User: The target is a DUF3558 domain-containing protein from Lentzea. Its sequence is: MNRPKAVDLKTLDPCTLVTPEVKTALGVRLATPGTPDPEYGAGSKACGNNYEDRTYSSAIHTLLNGGVDRLKRTVGEAELTPLQVAGYPAYLDQRETKNIGPACDIYIDAHDGQLLLVSAFAFAEPKATADGACAQATKLANAVGPVLATK
The starting binder, a 69-residue minibinder, is: MKFSIDEILDILEEKFDARYKRYMNLVYKEIEKGGFGDLSEDEIIKKFEKLLEKYAKKYPPSYDSFLRR

Co-folded model of the target and the binder:
Amino acid sequence: MNRPKAVDLKTLDPCTLVTPEVKTALGVRLATPGTPDPEYGAGSKACGNNYEDRTYSSAIHTLLNGGVDRLKRTVGEAELTPLQVAGYPAYLDQRETKNIGPACDIYIDAHDGQLLLVSAFAFAEPKATADGACAQATKLANAVGPVLATK
Amino acid sequence: MKFSIDEILDILEEKFDARYKRYMNLVYKEIEKGGFGDLSEDEIIKKFEKLLEKYAKKYPPSYDSFLRR
């Protein structure tokens, strides 16, 4: 275990991670609670984020139905790029764009059997790329990771 | 024409749930095709809710990496 602090995500509202300081630093216009997503486990919560720059949008989800073991089984280690987010082990998946456009997912290992998912998606810009989506997701992950460590 | 593309995006930005973020580029491409600027705000919202429902059926969340398997 290499976490700075295991954080139980079961009751976390991910919008609380998008503090006024995070909004200012990243140019977040809106951080809006999302409808619970039962496919991420009972009690999963979401926060939708829009930016002053509309190239990308993002979302933060609590994943309550499996941790790193499930991630490695479903996505596969070869497809994941390991990194550190505020001292947490994390995993980046640069998404294929065939169907819905460029996107990137970062899974943060917050707790046994749980992940914080930070995703960025192409929004309103023809120049969006998967590399750009990953840059955006990484910025958001690094901004909210220190806040996560305080929960 | 009542609304520019930017004004349409201002309207929709506050209405879209986090679960629909993955479809927003498809929605944007429909806006670029035109014809939306003459709609009322309520008509814009209804049209885009229908598009999001269509895209959620066509490209279900199981296309996400964590949910694919």
């Amino acid at each position: 275990m290499n976490r700075p602090k295991a954080v139980d995500l079961k009751t976390l509202d991910p919008c609380t991670l998008v503090t006024p300081e995070v909004k200012t630093a990243l140019g977040v216009r809106l951080a809006t609670p999302g409808t619970p997503d039962p496919e991420y486990g009972a009690g999963s919560k979401a926060c939708g984020n829009n930016y002053e720059d509309r190239t990308y949008s993002s979302a933060i989800h609590t994943l309550l139905n499996g941790g790193v073991d499930r991630l490695k089984r479903t996505v596969g280690e070869a497809e994941l790029t390991p990194l550190q987010v505020a001292g947490y082990p994390a995993y980046l998946d640069q998404r294929e764009t065939k169907n819905i456009g460029p996107a990137c997912d970062i899974y943060i290992d917050a707790h046994d059997g749980q992940l914080l998912l930070v995703s960025a998606f192409a929004f309103a810009e023809p120049k969006a790329t998967a590399d750009g989506a990953c840059a955006q997701a990484t910025k958001l992950a690094n901004a909210v990771g220190p806040v996560l460590a305080t929960k | 024409m009542k609304f520019s593309i930017d004004e349409i995006l201002d309207i929709l930005e506050e209405k879209f749930d986090a679960r629909y973020k993955r479809y927003m580029n498809l929605v944007y491409k429909e806006i670029e095709k035109g014809g939306f600027g003459d709609l009322s705000e309520d008509e814009i919202i209804k049209k885009f809710e229908k598009l999001l429902e269509k895209y959620a059926k066509k490209y279900p969340p199981s296309y996400d990496s964590f949910l694919r398997r």
Structures and outcomes alike are computed, not measured: they are in silico predictions that rest on a model's interface score. Take Glu13Ile/Lys21Ile first. What do those two binder residues touch beforehand, and how does the variant fare?

Expert: Glu13, on helix 1, forms salt bridges with the target's Arg29 and Arg54, packs against Leu30 and Asn50, and hydrogen-bonds to Asn50 through its backbone. Lys21, on helix 2, lies against Gly48 and Phe121 and hydrogen-bonds to Asn50. The variant is inferior by the score. Ile13 now rests on Asn50 and Phe123, and Ile21 on Ser57, Ser58, Ala59 and Phe121. Losing a negative charge beside two arginines is a plausible cause, but the pair can't be separated here.

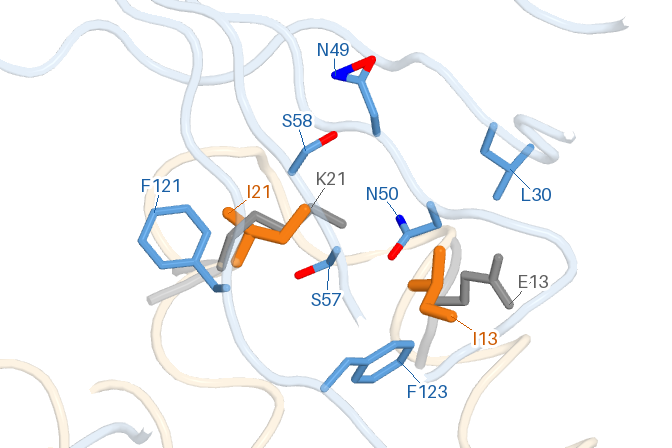
Close-up of Glu13Ile and Lys21Ile, with the old side chains gray, the new ones orange and target residues including Asn50, Ser57, Phe121 and Phe123 blue. Only one of the repeated predictions is pictured each time, with dashes for its possible hydrogen bonds; a bond that most other predictions lack is treated as absent in the text.

User: Next, from the same starting design, Leu26Phe/Pro61Ala.

Expert: Leu26, on helix 2, packs against the target's Ile100, while Pro61, in a loop, has no lasting contact. Computed binding goes down. Phe26 loses the Ile100 contact, and Ala61 is as idle as the proline was. Tyr59 also comes away from Ile100. The larger ring may fit poorly there, though no variant isolates either substitution.

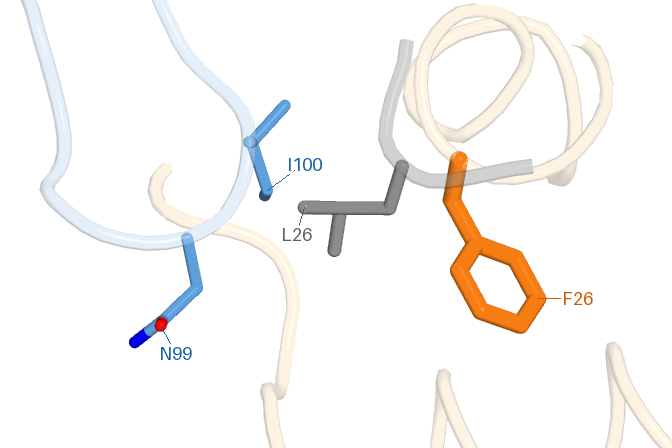
Close-up of Leu26Phe beside the target's Asn99 and Ile100.

User: Asp6Val/Tyr59Ile, still on the starting design?

Expert: Asp6, on helix 1, meets the target's Arg54 with both a salt bridge and a backbone hydrogen bond. Tyr59, in a loop, packs on Asn99 and Ile100. Predicted affinity falls. Val6 only grazes Arg54, whereas Ile59 keeps both of its neighbors. The binder's Arg22 and Leu26 let go of Ile100 as well. Valine can't pair with an arginine's charge, which probably contributes, but the two substitutions remain entangled.

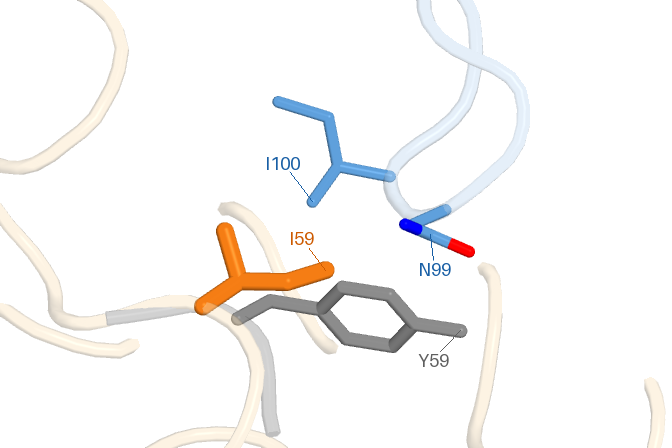
Close-up of Tyr59Ile beside the target's Asn99 and Ile100.

User: What about Asp17Gln?

Expert: Asp17 sits in the loop between the helices. It packs on the target's Gly34 and Thr35 and hydrogen-bonds to Thr35, including its backbone. The variant is predicted to bind much worse. Gln17 makes only glancing contact with Pro33, Gly34 and Thr35, and the hydrogen bonds are gone. Glutamine is still polar, so the likely trouble is its extra length or missing charge at a closely fitted spot. Nearby, Arg19 also loses Thr35.

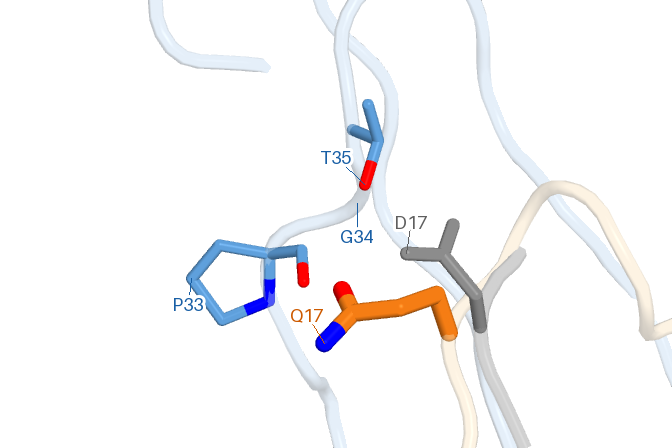
Close-up of Asp17Gln beside the target's Pro33, Gly34 and Thr35.

User: Glu30Asp?

Expert: Glu30 is on helix 2 and has no steady contact with the target. The score is essentially unchanged, so the incumbent is still the starting design. Asp30 touches nothing either. It carries the same charge on a shorter side chain, and away from the interface that seems to matter little.

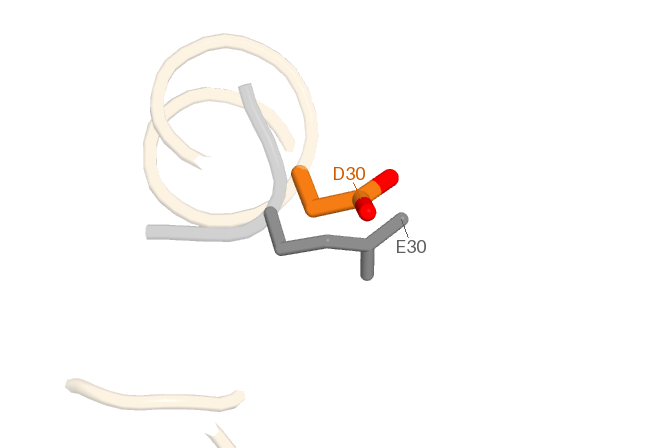
Close-up of Glu30Asp, with no target residue near enough to be drawn.

User: Then Arg19Lys/Tyr63Ser.

Expert: Arg19, at the start of helix 2, packs on the target's Thr35. Tyr63, in a loop, hydrogen-bonds to Arg95 through its backbone. This variant is inferior by the score. Neither Lys19 nor Ser63 holds a steady contact. Asp10 and Glu14 gain salt bridges with Arg29, but Asn25 loses its hydrogen bond to the backbone of Phe123. The pair alone doesn't show which substitution matters.

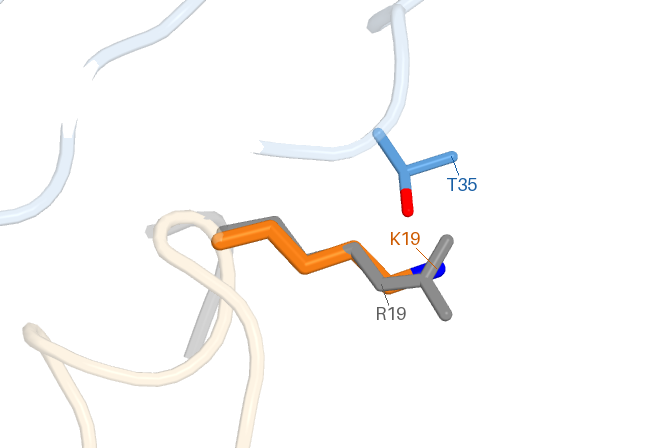
Close-up of Arg19Lys, from the variant that also carries Tyr63Ser, beside the target's Thr35.

User: And Arg19Lys by itself?

Expert: The starting contact is the same, Arg19 against the target's Thr35. Predicted affinity falls here too. Lys19 just brushes Thr35, and the surrounding contacts rearrange much as they did in the pair. Lysine keeps the positive charge but has a slimmer end, which may cover Thr35 less well. So this substitution is enough to lower the score on the starting design, while Tyr63Ser's share stays unknown.

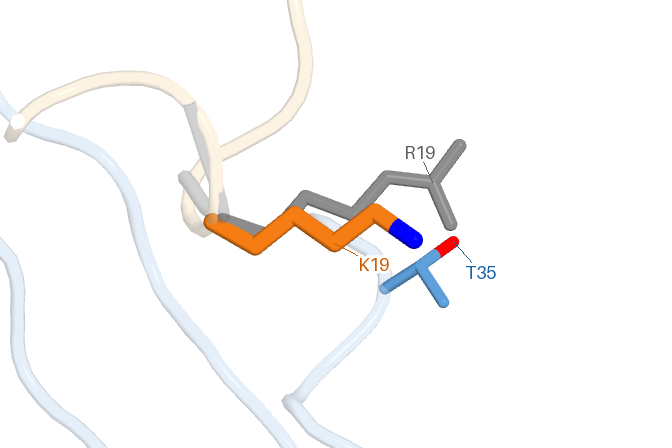
Close-up of Arg19Lys as a single substitution beside the target's Thr35.

User: Leu26Met/Asp64Pro?

Expert: Leu26 packs on the target's Ile100, and Asp64, in a loop, forms a salt bridge with Arg95. Computed binding goes down. Met26 keeps Ile100 and adds Asn99, so contact at that position isn't lost. Pro64 swaps the salt bridge for packing on Thr74. The missing charge pair is a reasonable suspect, though not an isolated one.

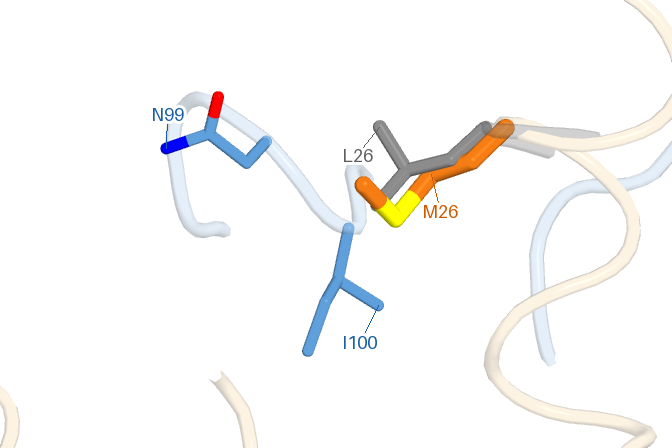
Close-up of Leu26Met beside the target's Asn99 and Ile100.

User: Now Ser65Lys, again on the starting design.

Expert: Ser65, in the loop near the end of the chain, packs on the target's Val75 and hydrogen-bonds to Asp93 and Arg95. The variant is superior by the score and becomes the incumbent. Lys65 still packs on Val75 but gives up those hydrogen bonds for a salt bridge with Glu79. Opposite charges meeting there probably help. Phe66 next door also gains a backbone hydrogen bond to Arg70.

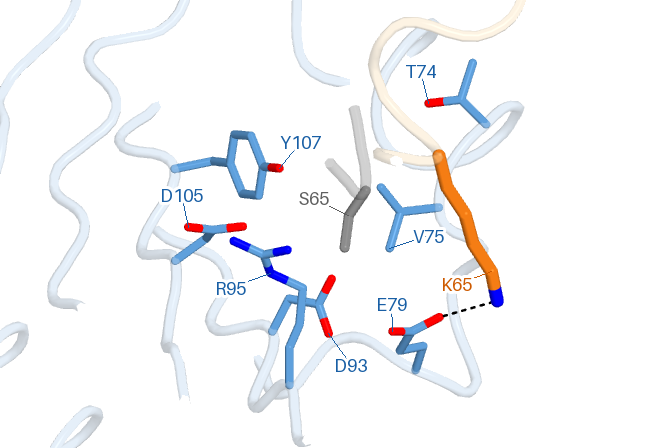
Close-up of Ser65Lys beside the target's Val75, Glu79, Asp93 and Arg95.

User: With Ser65Lys carried forward, try Phe66Glu.

Expert: Phe66, in the same loop, packs among the target's Leu63, Arg70, Leu71, Tyr107 and Leu115, with its backbone bonded to Arg70. The variant is predicted to bind worse. Glu66 has no steady contact, and the whole binder settles into a shifted pose. A charged side chain is probably a poor match for a pocket lined largely with leucines and an aromatic ring.

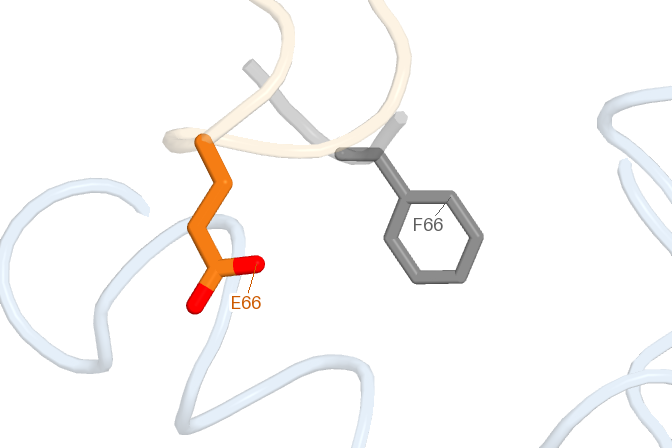
Close-up of Phe66Glu, with the old binder laid onto the new pose and no target residue near enough to be drawn.

User: Asn25Phe?

Expert: Asn25, on helix 2, packs on the target's Ala122, and its side chain hydrogen-bonds to the backbone of Phe123. Predicted affinity falls. Phe25 reaches more of the surface, touching Ile100, Gly101 and Ala122, but it can't replace that hydrogen bond. The lost polar contact may outweigh the added packing.

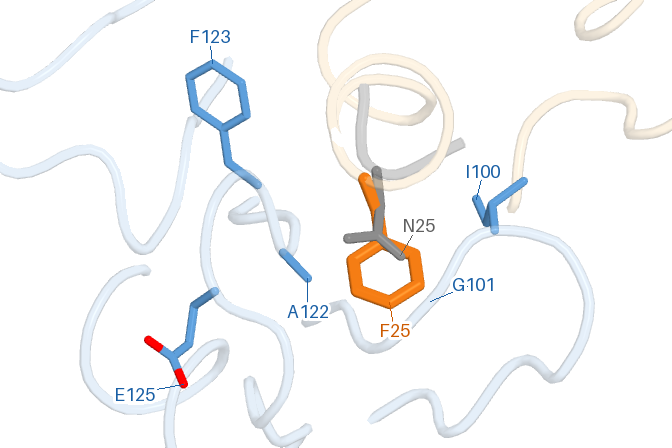
Close-up of Asn25Phe beside the target's Ile100, Gly101, Ala122 and Phe123.

User: Glu32Asp, with the same incumbent?

Expert: Glu32 is on helix 2 and has no steady contact with the target. Even so, the variant is inferior by the score. Asp32 makes no contact either, though changes appear elsewhere: Glu13 loses Leu30 and its backbone hydrogen bond to Asn50, and Met24 loses Ser57. Nothing in the contacts explains why so small a substitution would cause that.

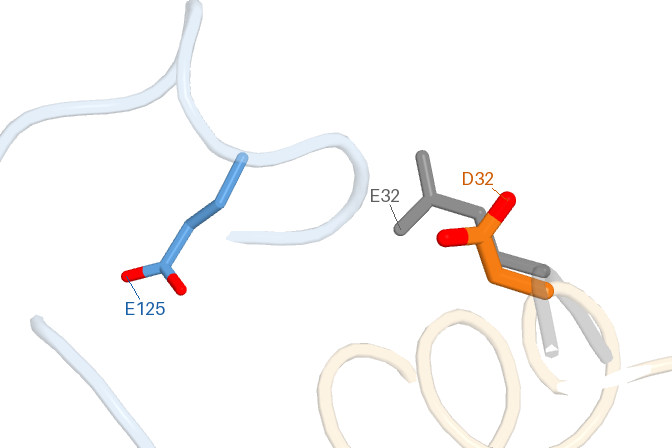
Close-up of Glu32Asp, with the target's Glu125 the nearest residue drawn.

User: Ala18Phe?

Expert: Ala18 opens helix 2 and lies lightly against a ring of target residues: Gly34, Ala46, Cys47, Gly48, Ala59 and His61. Computed binding drops sharply. Phe18 packs firmly on most of them, so the position gains contact while the design as a whole loses. Lys21 comes off Gly48 and Arg22 off Phe121. The likely reason is bulk, with a large ring forced in where a methyl group fitted.

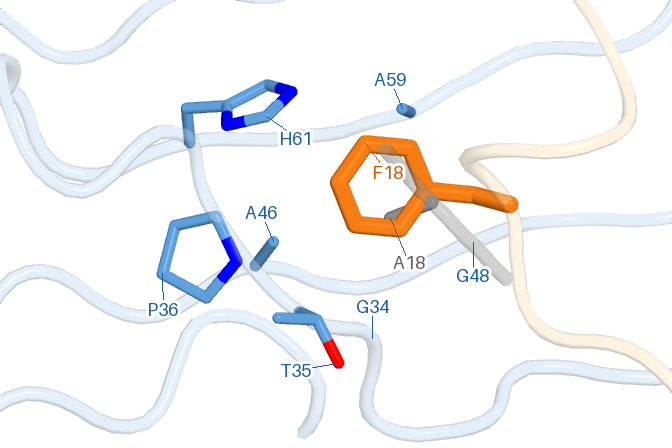
Close-up of Ala18Phe beside the target's Gly34, Ala46, Gly48, Ala59 and His61.

User: Arg19Lys/Met24Tyr, on the design with Ser65Lys?

Expert: Arg19 packs on the target's Thr35, and Met24, on helix 2, on Ser57 and Phe123. The variant is predicted to bind better, and both substitutions join Ser65Lys in the incumbent. Lys19 only skims Thr35. Tyr24 keeps Phe123 but not Ser57, and Leu12 now reaches Phe123 too. An aromatic residue against Phe123 is a sensible source of the gain, especially as Arg19Lys alone scored worse on the starting design. Still, the two arrive together.

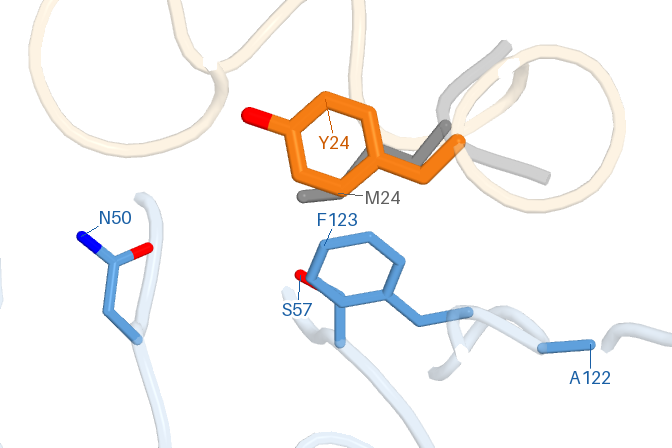
Close-up of Met24Tyr beside the target's Asn50, Ser57, Ala122 and Phe123.

User: From there, Tyr24Leu/Tyr59Phe.

Expert: Tyr24 packs on the target's Phe123, and Tyr59 on Asn99 and Ile100. The variant is far inferior by the score. Oddly, Leu24 and Phe59 keep all of those neighbors. The losses are elsewhere: Lys21 drops its hydrogen bonds to Ser57 and to the backbone of Asn49, and Tyr28 leaves Phe123. Both substitutions remove a tyrosine hydroxyl, but this variant can't say which one counts.

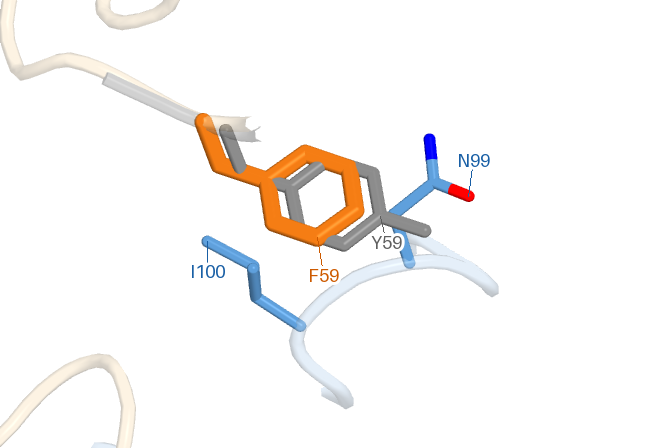
Close-up of Tyr59Phe beside the target's Asn99 and Ile100.

User: Phe66Trp?

Expert: In the incumbent, Phe66 packs on the target's Tyr40, Leu63, Asn65, Arg70, Leu71, Tyr107 and Leu115, and its backbone bonds to Arg70. Predicted affinity falls. Trp66 keeps the backbone bond and most of the packing, but trades Asn65 and Tyr107 for Gly66. The pocket accepts an aromatic ring, yet tryptophan is probably larger than it holds comfortably.

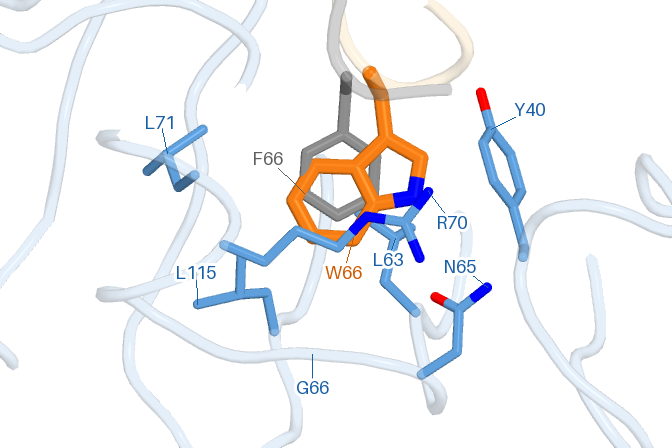
Close-up of Phe66Trp beside the target's Leu63, Asn65, Gly66, Arg70, Leu71 and Leu115.

User: Tyr24Phe, on its own?

Expert: Tyr24 packs on the target's Phe123. Computed binding goes down. Phe24 still packs there, and the only thing removed is a hydroxyl. Lys21 again loses its hydrogen bonds to Ser57 and the Asn49 backbone, and Tyr28 loses Phe123. So the hydroxyl appears to matter, though the contacts show no direct bond from it to the target.

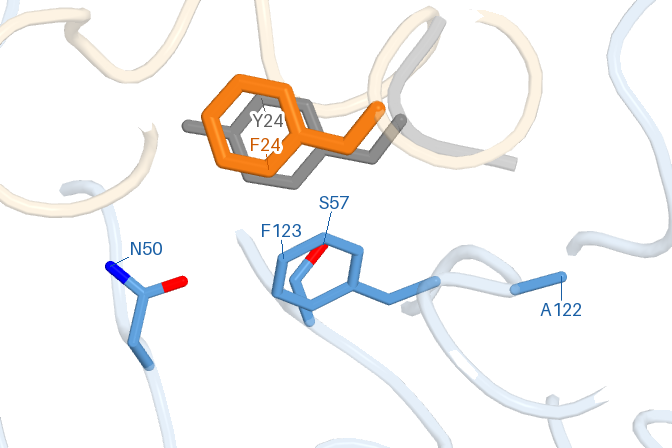
Close-up of Tyr24Phe beside the target's Asn50, Ser57, Ala122 and Phe123.

User: And Lys21Ile on this incumbent?

Expert: Lys21 packs on the target's Gly48 and Phe121 and hydrogen-bonds to Asn50, Ser57 and the backbone of Asn49. The variant is superior by the score, so Lys21Ile is carried forward with the other three substitutions. Ile21 gives up every one of those hydrogen bonds and packs on Gly48, Ser57 and Phe121. A greasy side chain probably suits Phe121 better than a charged one. Asp10 also gains a salt bridge with Arg29, and Lys19 now packs on Thr35.

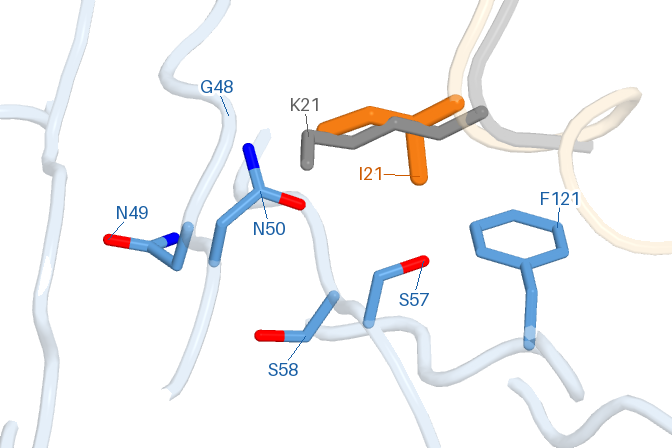
Close-up of Lys21Ile beside the target's Gly48, Asn49, Asn50, Ser57 and Phe121.

User: Tyr24Met/Phe66Tyr, with Lys21Ile in place?

Expert: Tyr24 packs on the target's Phe123, and Phe66 fills its pocket around Leu63, Arg70, Leu71, Tyr107 and Leu115. The variant is predicted to bind worse. Met24 stays on Phe123. Tyr66 gains side-chain hydrogen bonds to the backbones of Asn65 and Gly66 but loses Leu71. Leu12 and Glu13 both come off Phe123. Losing the tyrosine at 24 may be part of it, but the pair leaves the blame shared.

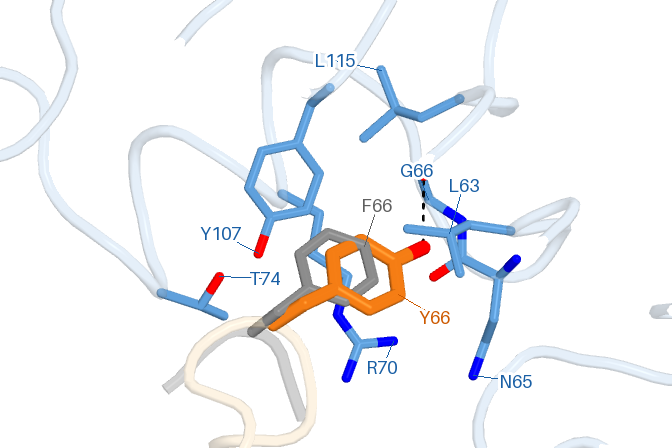
Close-up of Phe66Tyr beside the target's Leu63, Asn65, Gly66, Arg70, Tyr107 and Leu115.

User: Which design stands best after all that?

Expert: The one carrying Arg19Lys, Lys21Ile, Met24Tyr and Ser65Lys. It is predicted to bind far better than the starting design, and its modelled interface is confident. Its sequence is: MKFSIDEILDILEEKFDAKYIRYYNLVYKEIEKGGFGDLSEDEIIKKFEKLLEKYAKKYPPSYDKFLRR

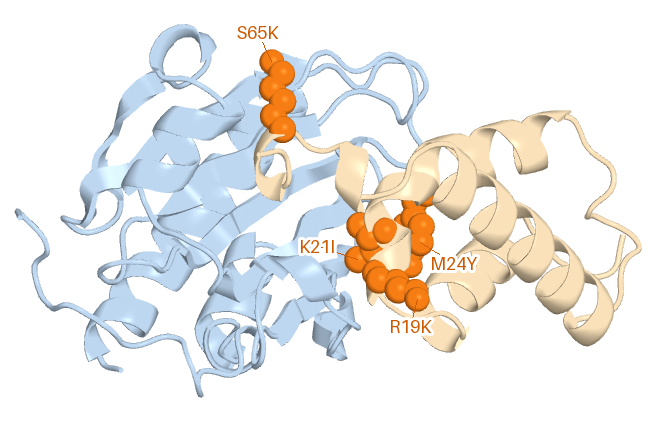
The whole final complex, with the target pale blue, the binder pale orange and the side chains that differ from the start shown as orange spheres.

User: So what does this target want from a binder?

Expert: The predictions favor acids on the binder's first helix, where Asp6, Asp10, Glu13 and Glu14 face the target's Arg29 and Arg54. Replacing Asp6 or Glu13 was tried only alongside other substitutions, so that advice is reasonable rather than proven. Asp17 has firmer support: keep its short acid against Thr35.

On helix 2, keep position 18 small and leave Asn25 polar for the Phe123 backbone. Tyrosine is favored at 24. Phenylalanine alone scores worse there, and leucine and methionine do so in pairs. Isoleucine at 21 suits Phe121 once Tyr24 is present; its earlier failure came together with the loss of Glu13. Position 19 is unsettled, since lysine scores worse alone on the starting design yet belongs to the best one.

In the last loop, lysine at 65 pairs with Glu79, and phenylalanine at 66 fills the pocket between Leu63 and Leu115. Avoid charge there, and be wary of larger or more polar rings. Asp64, facing Arg95, is worth keeping, though its loss was never tested alone.

Two cautions remain. More contact isn't always better, as Ala18Phe shows. And a residue that touches nothing isn't always free to change: Glu30Asp makes no real difference, but Glu32Asp lowers the score for reasons the contacts don't reveal.